The target is a type II toxin-antitoxin system RelE/ParE family toxin from the Chryseobacterium group.

Target sequence: MLYFKVMKIEITPEFQAKLKRQIIYISQDKPLAAKNLSKLIYSEIRKNGNMAFKHKISKFFRSDQIRELIVKGSSIIYEIVRSENKIVVFGFHKWEEELRE

Starting binder: NRLIRIMHQFLRPNVTMLIKLAQRLIRVAKRKNTPEANKIEAEVEAVLRKVRALEAKANKKGLSKAQIDALEAEADKFQIELFALKKRLKKVQ

All structures and outcomes here are computed, with each effect drawn from comparing predicted interfaces rather than from measurement.

## Candidate 1: Q9I

If the starting binder takes Q9I, it is predicted to bind less strongly. Binder Q9, in helix 1, rests against target F61. Isoleucine might seem a natural partner for that ring, but the complex can no longer be modelled reliably, so the contacts offer no explanation.

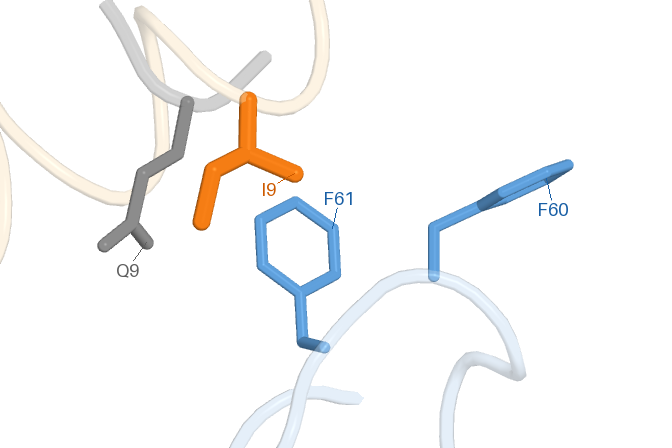
Q9I near target F60 and F61, with the old side chain gray, the new one orange and target residues blue. These views use one predicted model apiece and draw its polar contacts as dashes; the text counts only contacts that most of the models share.

## Candidate 2: K20F and D76K

With K20F and D76K, predicted binding worsens. Binder K20 has no stable target partner, while D76, in helix 3, forms salt bridges with target K18 and R21. The candidate finds no dependable placement. A lysine facing those positive charges is the likely culprit, though neither swap is tested alone.

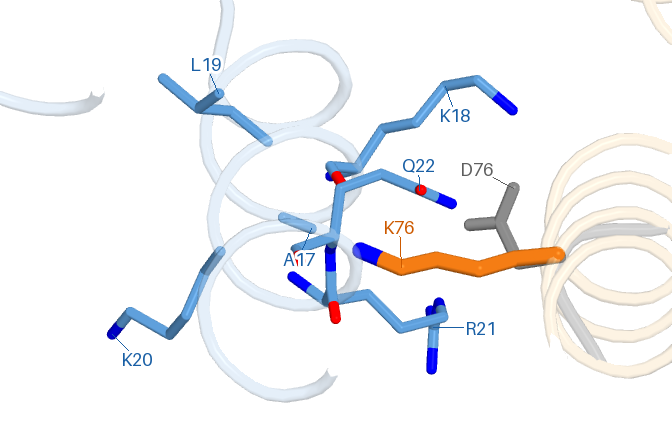
D76K laid onto the earlier design's pose, near target K18, R21 and Q22.

## Candidate 3: L21V and K65F

For L21V with K65F, the computed call is weaker binding. In the template, L21 touches target L99 and K65 pairs with target E14. Valine has less reach and phenylalanine has no charge, so either could explain why the docking becomes uncertain.

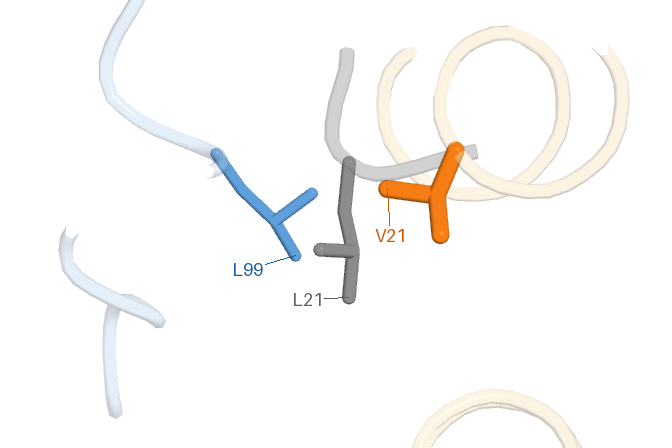
L21V beside target L99.

## Candidate 4: E72R and A73G

Try E72R and A73G, and modelled binding drops. Binder E72 forms a salt bridge with target K18, and A73 grazes target R21. No trustworthy arrangement emerges afterward. Arginine may repel this positive patch, and glycine may loosen helix 3.

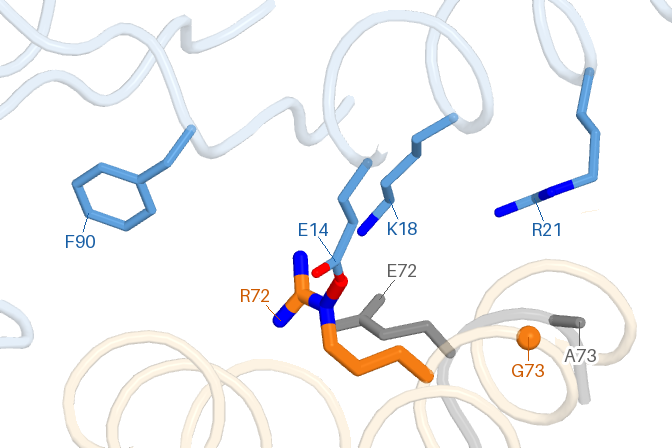
E72R and A73G near target E14, K18, R21 and F90.

## Candidate 5: F83S

Think of F83S as neutral for predicted binding. The binder's ring lies against target Y25 and L99, whereas serine hydrogen-bonds to target E96. That bond and small shifts elsewhere may offset the lost packing. The starting binder remains the template.

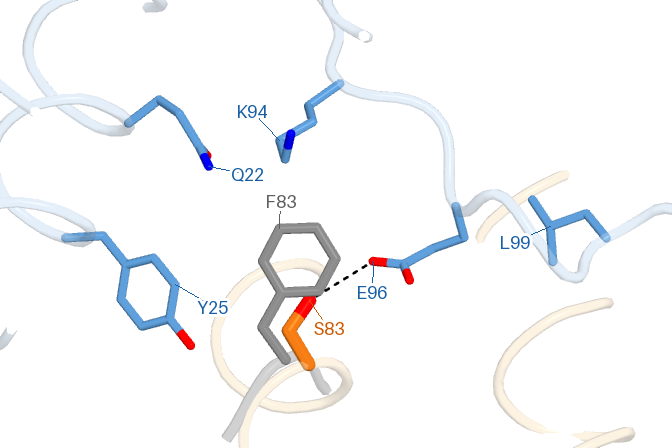
F83S among target Y25, E96 and L99.

## Candidate 6: M7L and P13I

If the template takes M7L and P13I, it is predicted to bind far more strongly. L7 keeps methionine's contact with target E14 and adds target F90. I13 touches both target F60 and F61, where proline reaches only F60.

Both swaps put branched hydrophobic side chains against aromatic rings, and removing proline may also steady helix 1. Their shares of the gain cannot be separated. This candidate becomes the template.

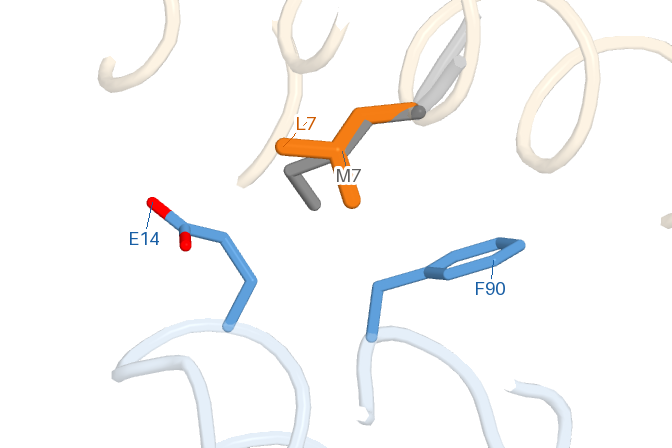
M7L beside target E14 and F90.

## Candidate 7: A73L and F83G

With A73L and F83G, predicted binding worsens. Leucine contacts target R21 just as alanine does. Binder F83 now rests on target E98, a contact glycine gives up, and binder F10 slips from target F92 and H93. Since serine is tolerated at 83 in the starting binder, glycine's flexibility or leucine's bulk may matter more than the missing ring.

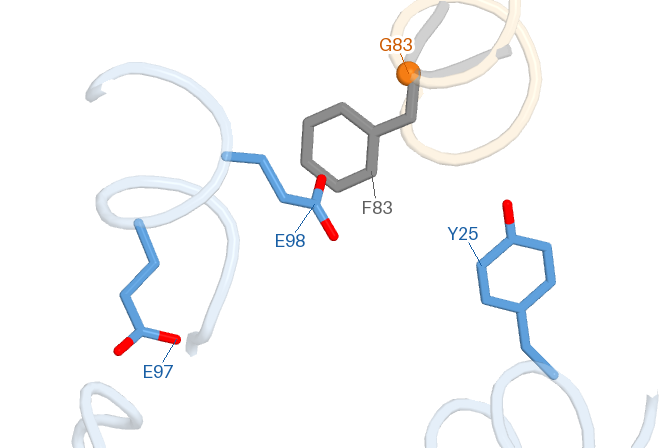
F83G near target Y25, E97 and E98.

## Candidate 8: K65R

For K65R, the computed call is stronger binding. Both binder residues form a salt bridge with target E14, so the partner is unchanged. Arginine's broad guanidinium group may hold the carboxylate in a better geometry. R65 joins the template.

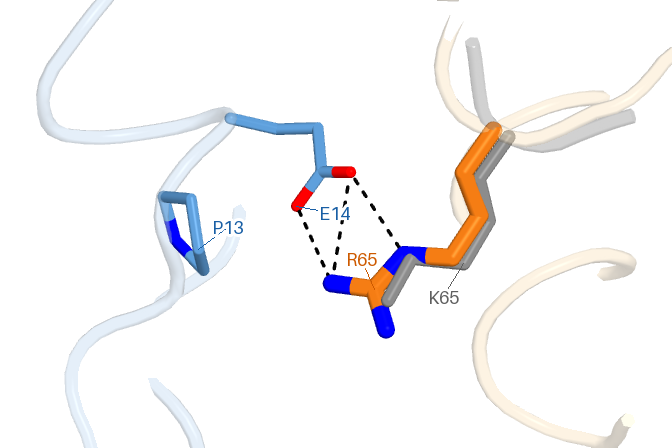
K65R beside target P13 and E14.

## Candidate 9: L3F and D76N

Try L3F and D76N, and modelled binding holds steady. Binder position 3 moves from target T12 to V88 and F90. N76 gives up the salt bridges but still touches target K18 and hydrogen-bonds to target R21. New packing may balance the lost charge, and the template stays as it is.

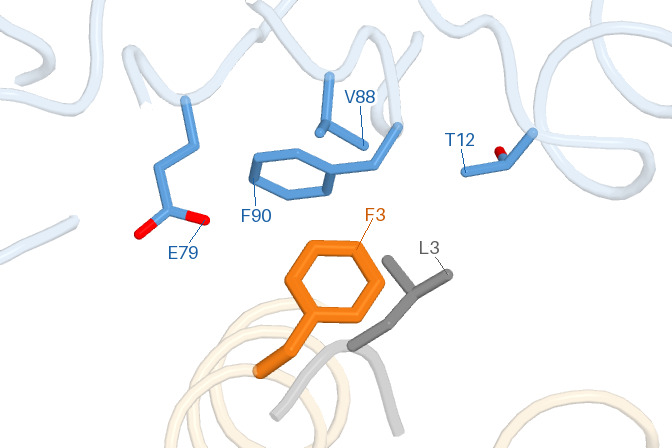
L3F among target T12, E79, V88 and F90.

## Candidate 10: L21R and R65Y

Think of L21R with R65Y as a predicted downgrade. Binder position 21 trades light contact with target W95 and L99 for equally light contact with target H93 and E96. Tyrosine only brushes target E14, losing the salt bridge. As in candidate 3, an aromatic at 65 accompanies weaker modelled binding, but both candidates also change L21.

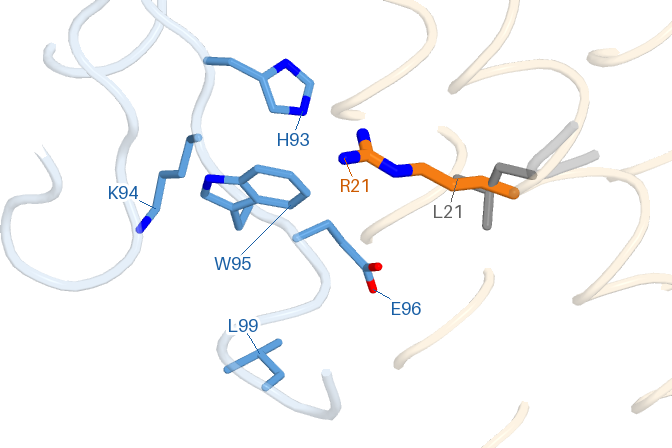
L21R near target H93, W95, E96 and L99.

## Candidate 11: I6Y and N14V

If the template takes I6Y and N14V, it is predicted to bind about as strongly. Y6 keeps target F90 and also reaches target F61, I66 and E79. V14 exchanges a hydrogen bond to target W95 for packing against target H93. Binder F10 meanwhile loses target K18 and F90, so gains and losses may cancel. Neither swap is kept.

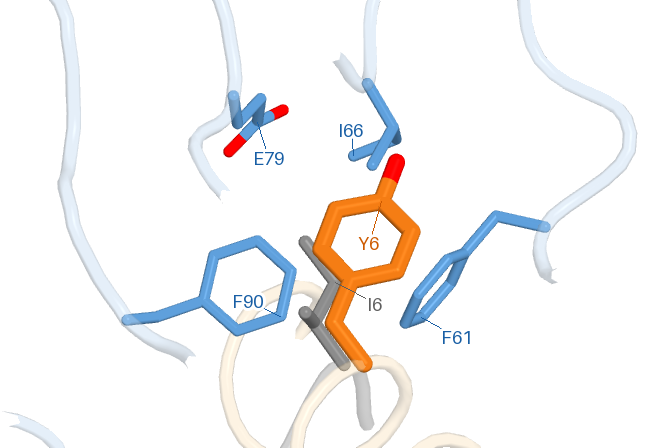
I6Y among target F61, I66, E79 and F90.

## Candidate 12: F10M and R27F

With F10M and R27F, predicted binding holds. Binder F10 nestles among target K18, F61, I77 and the strand from F90 to H93. Methionine retains only F61, I77 and H93, while position 27 has no lasting contact before or after. A flexible hydrophobic side chain apparently serves here, though the template keeps its ring.

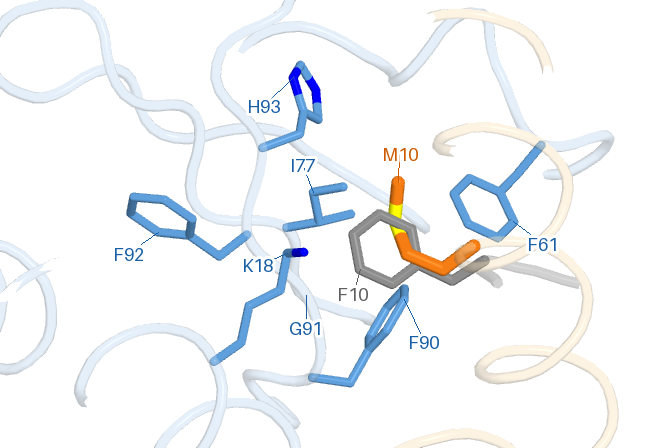
F10M among target K18, F61, I77, F90, F92 and H93.

## Candidate 13: I13T and D69S

For I13T with D69S, the computed call is little change in binding. Threonine keeps target F60 but loses F61. Serine drops aspartate's salt bridge to target R21 and only skims target E14. Neither lost contact seems essential, and the template is unchanged.

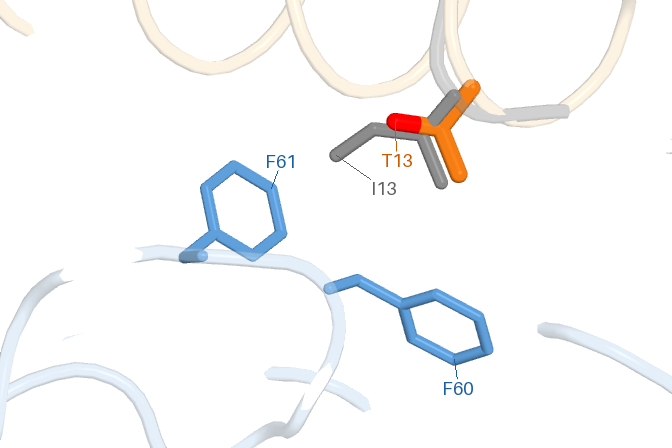
I13T beside target F60 and F61.

## Candidate 14: R24L and I80N

Try R24L and I80N, and modelled binding rises. Binder R24 hydrogen-bonds to the target backbone from E98 to R100. Leucine loses those bonds yet still lies against target L99 and E101. Position 80 touches target Y25 either way.

A compact hydrophobic side chain may suit L99, but the contacts do not clearly explain the gain. Both swaps enter the template.

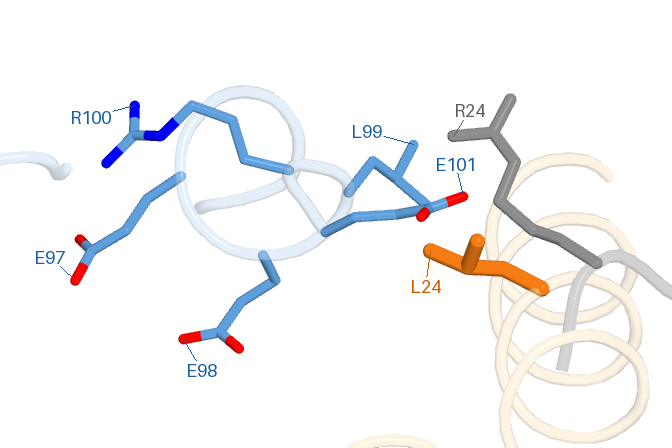
R24L beside target E98, L99, R100 and E101.

## Candidate 15: L7M and F83D

Think of L7M with F83D as a setback for predicted binding. Methionine keeps target E14 but loses target F90. Aspartate leaves target E98 and brings its negative charge close to target E96. Poorer packing and repulsion are both plausible causes.

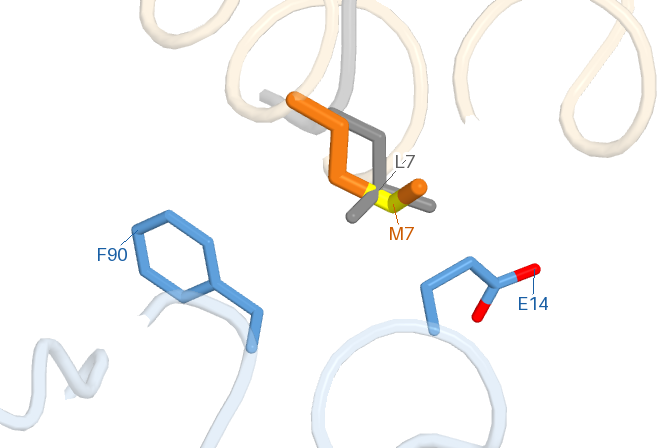
L7M beside target E14 and F90.

## Candidate 16: L24K and D76E

If the template takes L24K and D76E, it is predicted to bind about as well. Lysine replaces leucine's packing with hydrogen bonds to the backbone of target L99 and R100, which suggests that position 24 need not be hydrophobic. Glutamate preserves the salt bridges to target K18 and R21. Neither swap is carried forward.

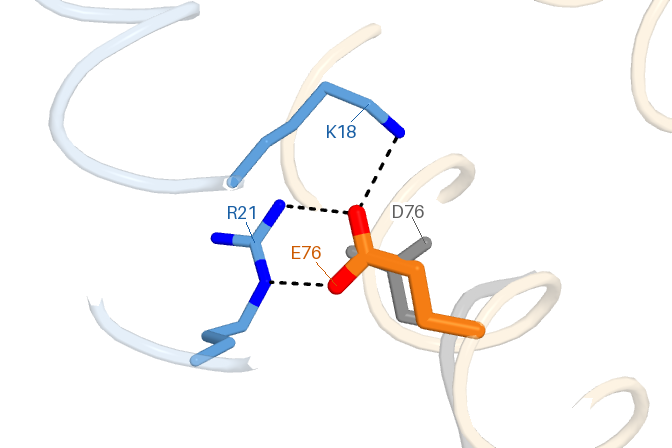
D76E facing target K18 and R21.

## Candidate 17: N80A

With N80A, predicted binding holds. Alanine touches target Y25 as asparagine does, so the amide appears dispensable. The template keeps N80.

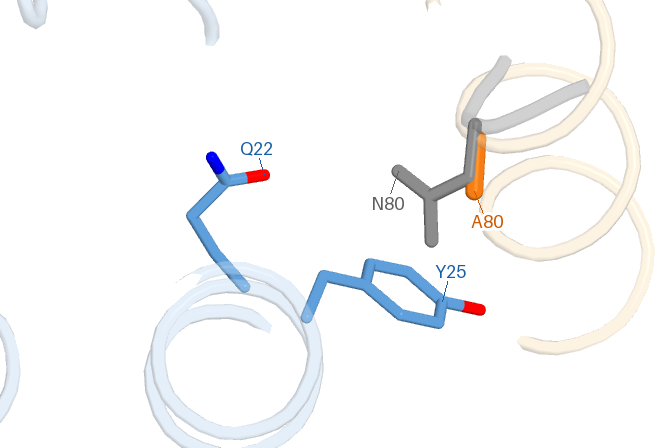
N80A near target Q22 and Y25.

## The final design

Candidate 14 is the best overall. It carries M7L, P13I, R24L, K65R and I80N, and is predicted to bind far more strongly than the starting binder, with a confidently modelled interface.

Final binder: NRLIRILHQFLRINVTMLIKLAQLLIRVAKRKNTPEANKIEAEVEAVLRKVRALEAKANKKGLSRAQIDALEAEADKFQNELFALKKRLKKVQ

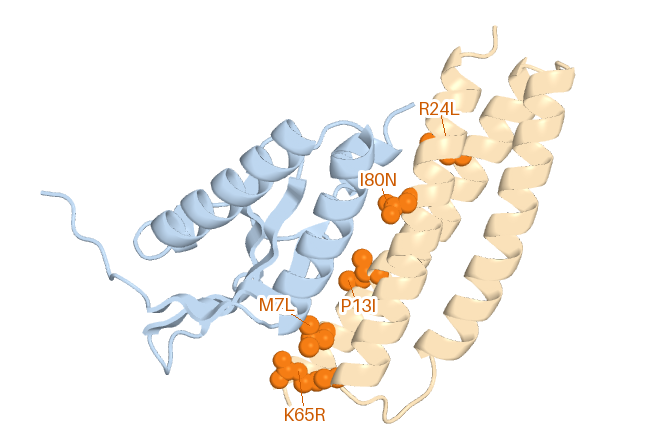
The final complex, with the target pale blue, the binder pale orange and side chains that differ from the start as orange spheres.

## What the target wants

The predictions favor a hydrophobic face on binder helix 1. Binder I6, L7, F10 and I13 cover the target patch around F60, F61, I77 and F90, and L7 and I13 together bring the largest gain. Farther along, binder M17, L18, L21 and L24 meet target W95 and L99. Extra bulk at 3 or 6 brings no net benefit in the pairs tested.

On helix 3, the predictions favor complementary charge: arginine at 65 for target E14, and acids at 72 and 76 for target K18 and R21. Binder position 76 also tolerates asparagine, and positions 80 and 83 accept small side chains such as alanine and serine, respectively.

They disfavor isoleucine at binder position 9. More tentatively, because these swaps come in pairs, avoid positive charges at 72 or 76, aromatics at 65, aspartate at 83, valine or arginine at 21, and glycine within helix 3.